Engineer: A tryptophan sits in a loop beside the helices of this site. What protein is it part of?

Analyst: A Fis family transcriptional regulator from Caballeronia, possibly just one domain of it. Every structure and binding outcome here is computed, not measured.

Engineer: The target sequence is MSLQFHLALAACRQQGNGNSYQFNELLRALYIAYHLQEMGFGALPLQVFAGAEFGMNASLSKRKEDQAWFVDARTASLLEQILALHDYQLSAIRLKDLTTAIERLEHFIRSQRASPLPNELRVEARKLAAELPSEAESPRPTKQDKHS

The starting minibinder is SLKEELEKRIEKIIKKFNKELSKVVKEVKEESAEKGNEDELVGVKSRLLKAGEKSYEEIQALLAEIEALN

Modelled complex:
Amino acid sequence: MSLQFHLALAACRQQGNGNSYQFNELLRALYIAYHLQEMGFGALPLQVFAGAEFGMNASLSKRKEDQAWFVDARTASLLEQILALHDYQLSAIRLKDLTTAIERLEHFIRSQRASPLPNELRVEARKLAAELPSEAESPRPTKQDKHS
Amino acid sequence: SLKEELEKRIEKIIKKFNKELSKVVKEVKEESAEKGNEDELVGVKSRLLKAGEKSYEEIQALLAEIEALN
Repeated sequence: MSLQFHLALAACRQQGNGNSYQFNELLRALYIAYHLQEMGFGALPLQVFAGAEFGMNASLSKRKEDQAWFVDARTASLLEQILALHDYQLSAIRLKDLTTAIERLEHFIRSQRASPLPNELRVEARKLAAELPSEAESPRPTKQDKHS
Repeated sequence: SLKEELEKRIEKIIKKFNKELSKVVKEVKEESAEKGNEDELVGVKSRLLKAGEKSYEEIQALLAEIEALN
């Protein structure tokens, strides 16, 4: 189960390689992991969830080709943390805990709200993204050389 | 091999999902463009998550079959 999420991230972080199913797997994992943490399973900073959600919302809002199911490097890094948390959660929870988290996700979906996260964190994530220059995705050449 | 056949079935389900979802997302974006960007995001996300739940269950069943073969 968790392997599929990690494979989905590997695909979506490569431009032109991910698909809407894999993107959806990541979005489901993000929200399920968030709800499980709110139930007491994990302690990842909530800013990580809000930042990942912001990056995924930005992808969903683009008018680009339907096949461009891509997450940028910052969003991918945040999703790595969420998937590591979720691996722990899957090892620690009972089926009823997972069922409850899925029910909360379904409730959110039907609520017609944009996010289950507190609005203040969403505003913070938007502000942080607006402060990042477009060159943040294309680091300086000296940075690239350090990691050959 | 039987494993490769099941993997090909999973790929076909995903391909069908992607084709169908692209149509639905395009329709939602066209409708929501008349109403606003927030409504567009809510609509696209809701359709994606709901559609994914069904295909996810189908694919999990096939993955379980592959696991049983190993």

How does it sit?

Analyst: Its first helix lies against the target's Ser20 and Tyr21. A loop leads into the second helix, which covers the target's Leu27, Tyr31, Leu60 and Ile109.

Engineer: The first trial pairs F17N with S22D. Does it bind better or worse than the start?

Analyst: Much better, by prediction, so it becomes the working design. In the first helix, Asn17 keeps Phe17's packing on the target's Tyr21 but not on Ser20. Asp22 hydrogen-bonds to that serine, whereas Ser22 has no steady partner. Polar groups may suit this spot, but neither replacement can take the credit alone.

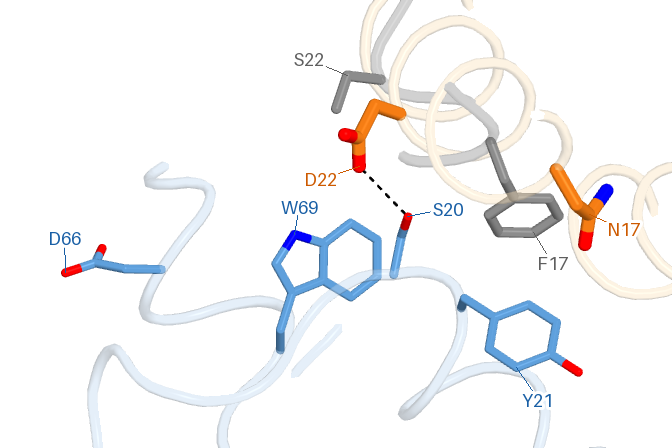
F17N and S22D near the target's Ser20 and Tyr21, with old side chains gray, new ones orange and target residues blue. Each close-up shows one of several predicted models, with close polar atoms joined by dashes; the description keeps to bonds found in a majority of the models.

Engineer: How does L21I fare against the working design?

Analyst: It is predicted to fare far worse. The binder's Leu21 packs on the target's Ser20, Tyr21 and Asn24, while isoleucine reaches only Ser20. Branching close to the backbone probably fits this helix position poorly.

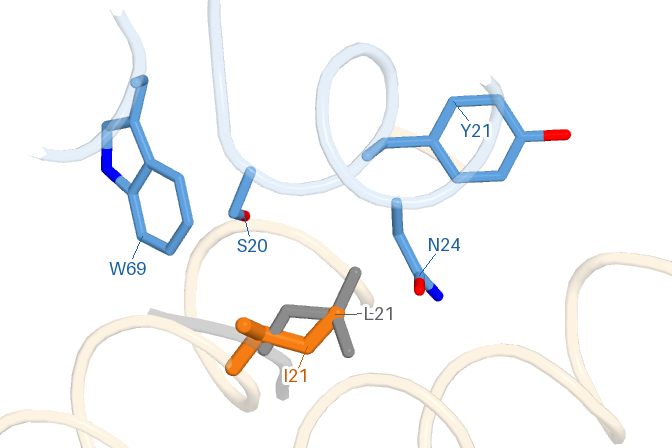
L21I with the target's Ser20, Tyr21 and Asn24.

Engineer: Evaluate D22E.

Analyst: It probably underperforms by a wide margin. The binder's Asp22 hydrogen-bonds to the target's Ser20, but with glutamate the model cannot place the binder reliably. The charge is unchanged, so the extra length may be responsible.

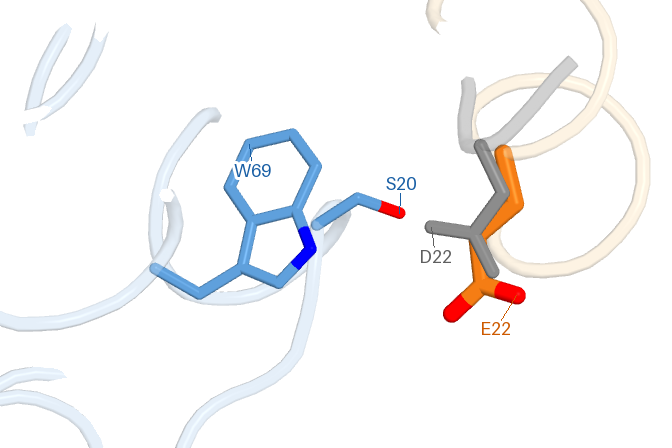
D22E beside the target's Ser20 and Trp69.

Engineer: Should L49D keep, gain or lose binding?

Analyst: It is expected to lose a great deal. Leu49, in the binder's second helix, rests against the target's Leu27, Arg28, Tyr31 and Ile109. Aspartate leaves no convincing arrangement, plausibly because burying a charge on this largely nonpolar patch is costly.

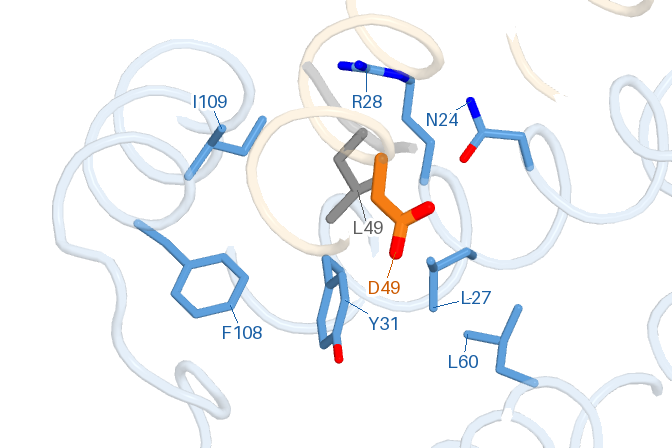
L49D laid onto the earlier design's pose, among the target's Leu27, Arg28, Tyr31 and Ile109.

Engineer: I'm deciding whether to order N18D. Better or worse?

Analyst: Far better; predicted binding rises sharply, and this is the new working design. The binder's Asn18 touches the target's Asn19, Ser20 and Tyr21. Asp18 concentrates on Ser20, hydrogen-bonding to its side chain and backbone, which suits a carboxylate. The binder also shifts: its Asn17 bonds to Ser20, and its Leu21 leaves the target's Tyr21 for Trp69.

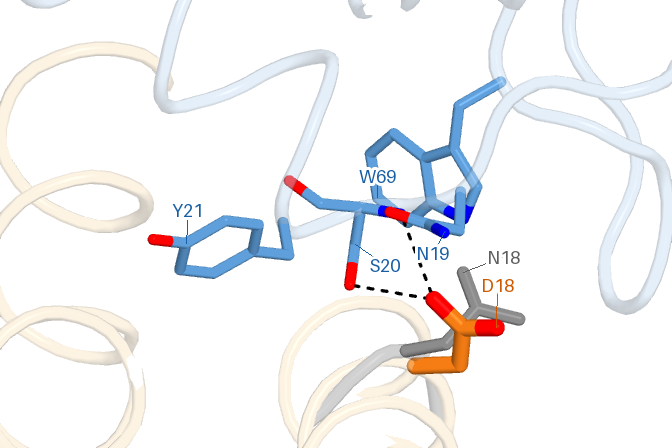
N18D by the target's Asn19, Ser20, Tyr21 and Trp69, with the old binder laid onto the new pose.

Engineer: How does D18Q do?

Analyst: Far worse in the prediction. Gln18 merely packs on the target's Tyr21, giving up the hydrogen bonds to Ser20. The pose moves, and the binder's Leu21 loses the target's Trp69. Since aspartate beats both amides, a short, charged acceptor seems to matter.

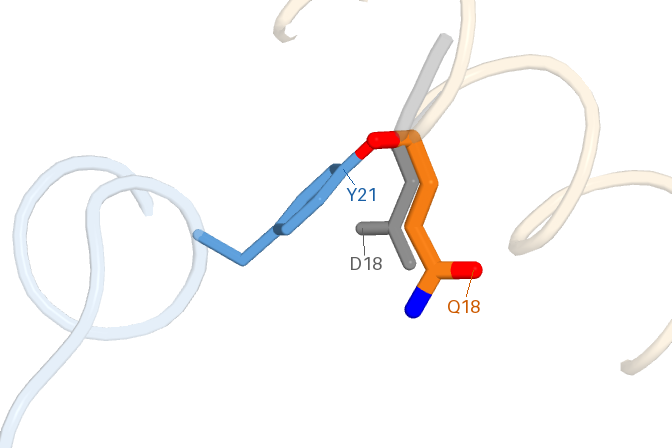
D18Q near the target's Tyr21, with the old binder laid onto the new pose.

Engineer: Assess K45F.

Analyst: It probably outperforms the working design, and takes its place. Lys45, in the binder's second helix, hydrogen-bonds to the target's Asn57 and Ala114 backbone. Phenylalanine gives up those bonds and the target's Tyr31, but keeps Leu27 and adds packing on Met56, Asn57 and Leu60. A ring seems to fill this mostly hydrophobic pocket better.

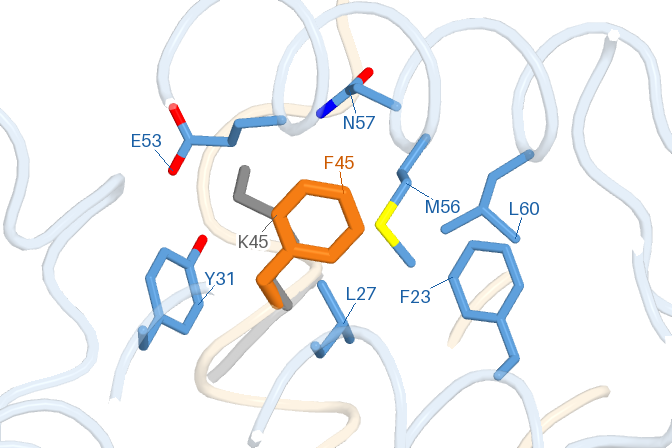
K45F among the target's Leu27, Met56, Asn57 and Leu60.

Engineer: Do K50L and E53K together keep, gain or lose binding?

Analyst: They are likely to keep it, so the working design stands. Either residue at binder position 50 packs on the target's Ile109. The binder's Glu53 pairs with the target's Arg110 but sits near its Glu106, and lysine reverses the attraction and repulsion, perhaps an even trade.

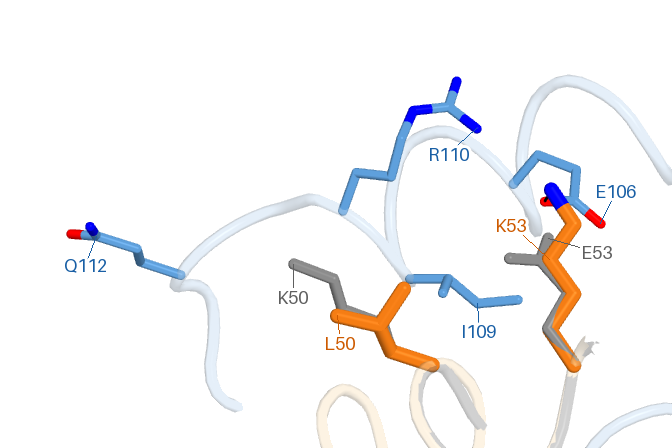
K50L and E53K facing the target's Glu106, Ile109 and Arg110.

Engineer: Would V44F bind better or worse?

Analyst: Worse; predicted binding drops. Valine and phenylalanine both touch the target's Leu60 from the binder's second helix, so the ring finds no new partner. The binder's Glu40 also loses its salt bridge to the target's Arg122, possibly because the added bulk disturbs the neighboring loop.

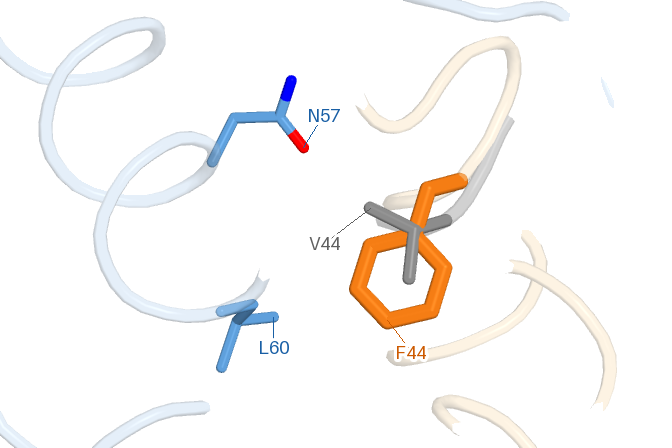
V44F next to the target's Asn57 and Leu60.

Engineer: How does Y56R compare?

Analyst: About equally in the model, and it is not adopted. Like the binder's Tyr56, arginine lies against the target's Tyr21 and Arg28. It adds a salt bridge to the target's Glu25, which repulsion from Arg28 may cancel.

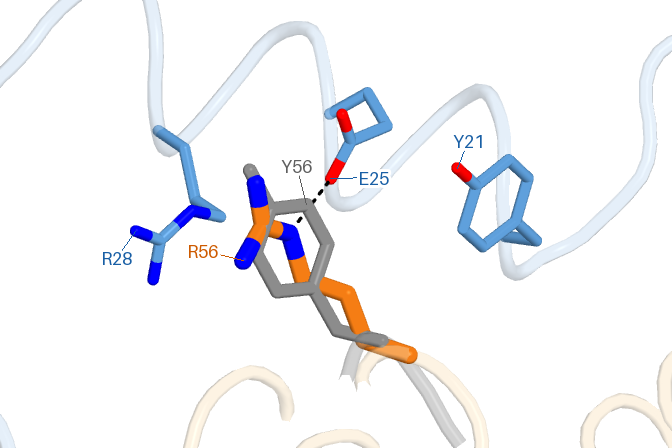
Y56R with the target's Tyr21, Glu25 and Arg28.

Engineer: Evaluate E38A with L48M.

Analyst: The pair probably matches the working design, so neither is kept. Binder loop position 38 only grazes the target's Ser61 either way. Met48 retains Leu48's contacts with the target's Asn24 and Trp69 and adds Phe23 and Leu60, without a net predicted benefit.

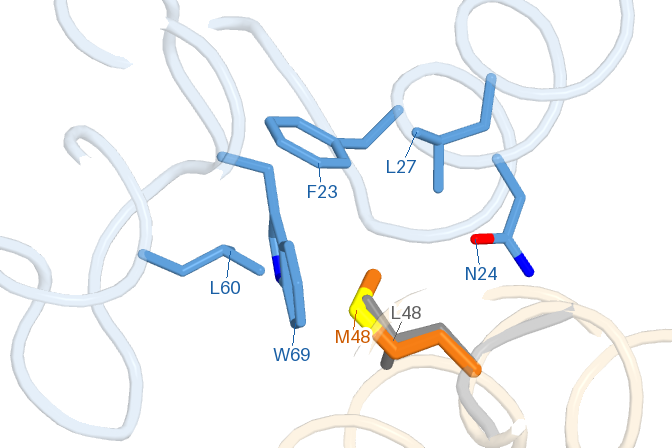
L48M amid the target's Phe23, Asn24, Leu60 and Trp69.

Engineer: What is expected of K29W?

Analyst: Binding is likely to hold, and lysine stays. Lys29, in the binder's first helix, hydrogen-bonds to the target's backbone at Leu60 and Arg63, whereas tryptophan just brushes Ser61. Those bonds may be worth little, as is common for exposed lysines.

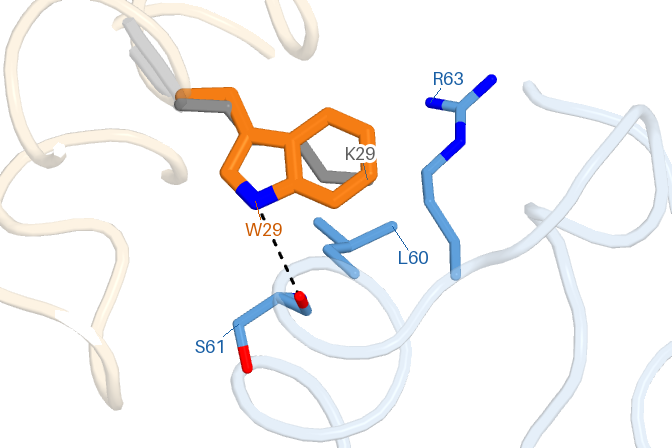
K29W near the target's Leu60, Ser61 and Arg63.

Engineer: Is D22S better or worse?

Analyst: Neither; the prediction is about the same, so aspartate remains. In the current pose, the binder's Asp22 forms a salt bridge with the target's Arg63 but lies near its Asp66. Serine hydrogen-bonds to Arg63 and avoids the repulsion, which may balance out.

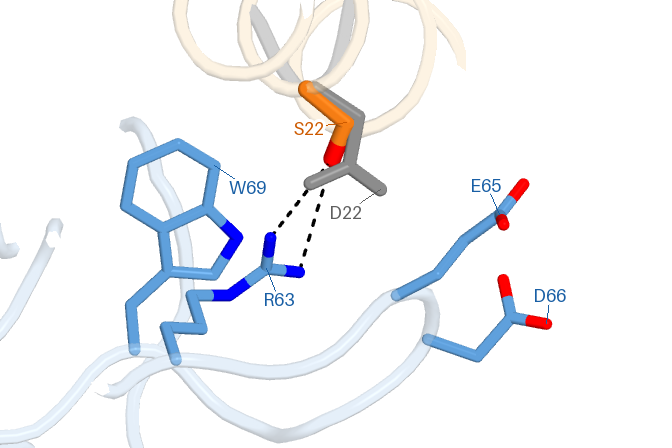
D22S beside the target's Arg63 and Asp66.

Engineer: And how does D22S fare together with L48I?

Analyst: About equally again, by prediction, and the working design is unchanged. Ser22 makes the same bond to the target's Arg63. The binder's Ile48 trades the target's Trp69 for Phe23 and Leu27, keeping its backbone bond to Asn24. This position appears to accept several aliphatic shapes.

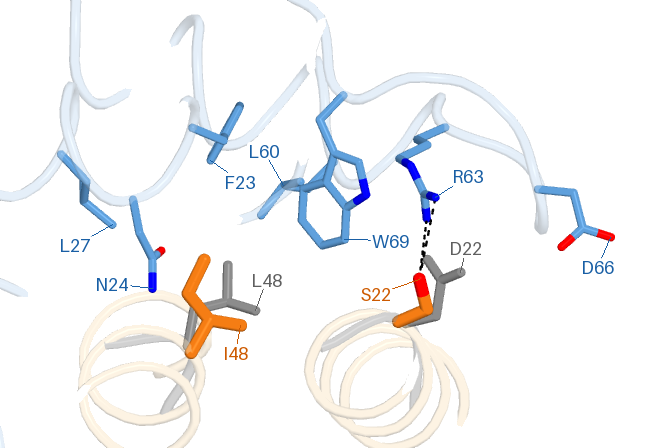
D22S and L48I with the target's Phe23, Leu27, Arg63 and Trp69.

Engineer: Assess D39E.

Analyst: It probably performs on a par, and is not carried forward. Asp39, in the binder's loop, scarcely meets the target's Asn57 and Ser61. The longer glutamate forms a salt bridge and a backbone hydrogen bond with the target's Arg126. The contacts don't explain why that brings no gain.

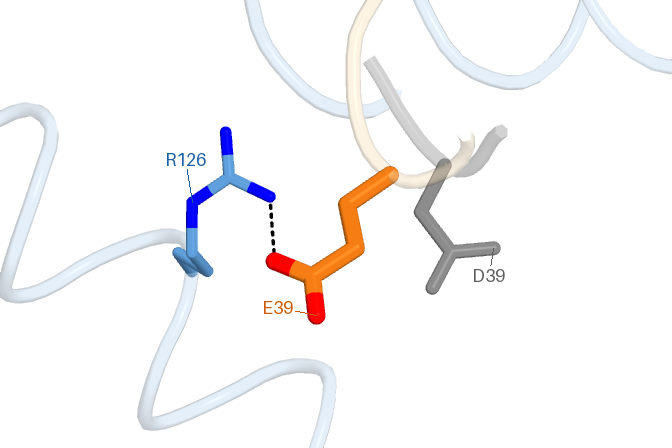
D39E and the target's Arg126.

Engineer: Would L21I with L49N keep, gain or lose binding?

Analyst: A heavy loss is predicted. The binder's Ile21 still touches the target's Ser20 and Trp69. Asn49 hydrogen-bonds to the target's Asn24 and keeps Ile109, but abandons Leu27 and Tyr31. That fits a need for nonpolar bulk at 49, though L21I alone scores badly in the earlier pose, so either could be responsible.

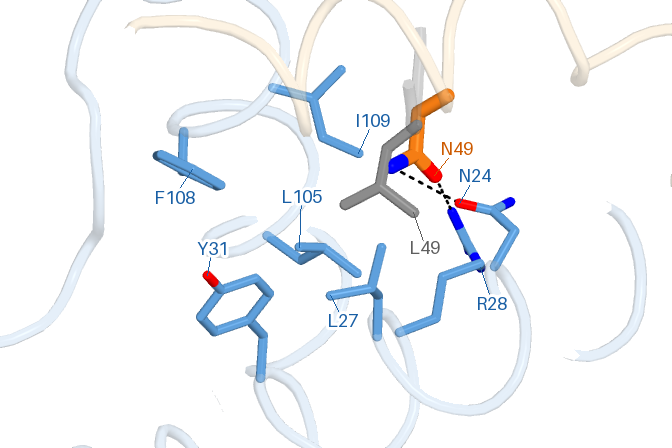
L49N among the target's Asn24, Leu27, Tyr31 and Ile109.

Engineer: Does N17Q bind better or worse?

Analyst: Neither; computed binding is similar, and asparagine stays. Both amides hydrogen-bond to the target's Ser20. The binder's Asp18 loses its backbone bond to that serine while its Ile14 gains the target's Tyr21, apparently with little net effect.

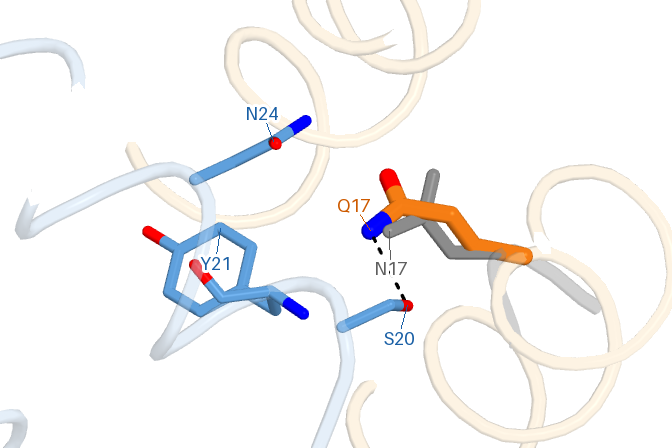
N17Q near the target's Ser20 and Tyr21.

Engineer: Which design is best overall?

Analyst: The one carrying F17N, N18D, S22D and K45F. It is predicted to bind far better than the start, with a confidently modelled interface.

Its sequence is SLKEELEKRIEKIIKKNDKELDKVVKEVKEESAEKGNEDELVGVFSRLLKAGEKSYEEIQALLAEIEALN

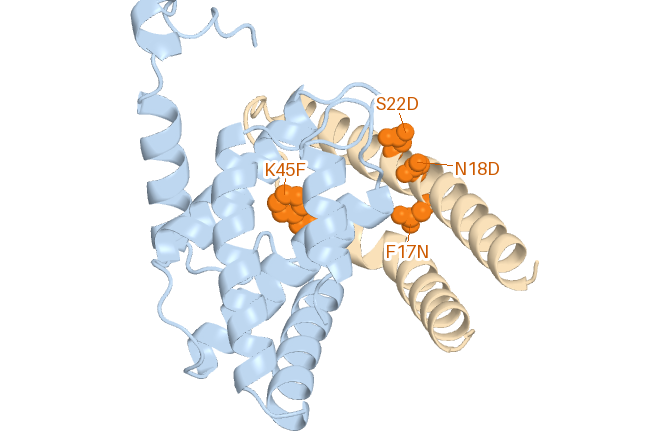
The final complex, with the target pale blue, the binder pale orange and side chains that differ from the start as orange spheres.

Engineer: So what does this target want from a binder?

Analyst: The predictions favor a polar anchor and a hydrophobic one. On the binder's first helix, Asp18 grips the target's Ser20, supported by an amide at 17, while Leu21 packs on the target's Ser20 and Trp69. Position 22 takes a short polar residue facing the target's Arg63.

On the second helix, they favor Phe45 against the target's Leu27, Met56 and Leu60, and Leu49 against its Leu27, Tyr31 and Ile109. Binder position 48 accepts several aliphatic residues, while the changes at 29, 39 and 56, and the charge reversal at 53, make little predicted difference.

They disfavor glutamine at binder position 18, isoleucine at 21, glutamate at 22, phenylalanine at 44, and aspartate or probably other small polar residues at 49.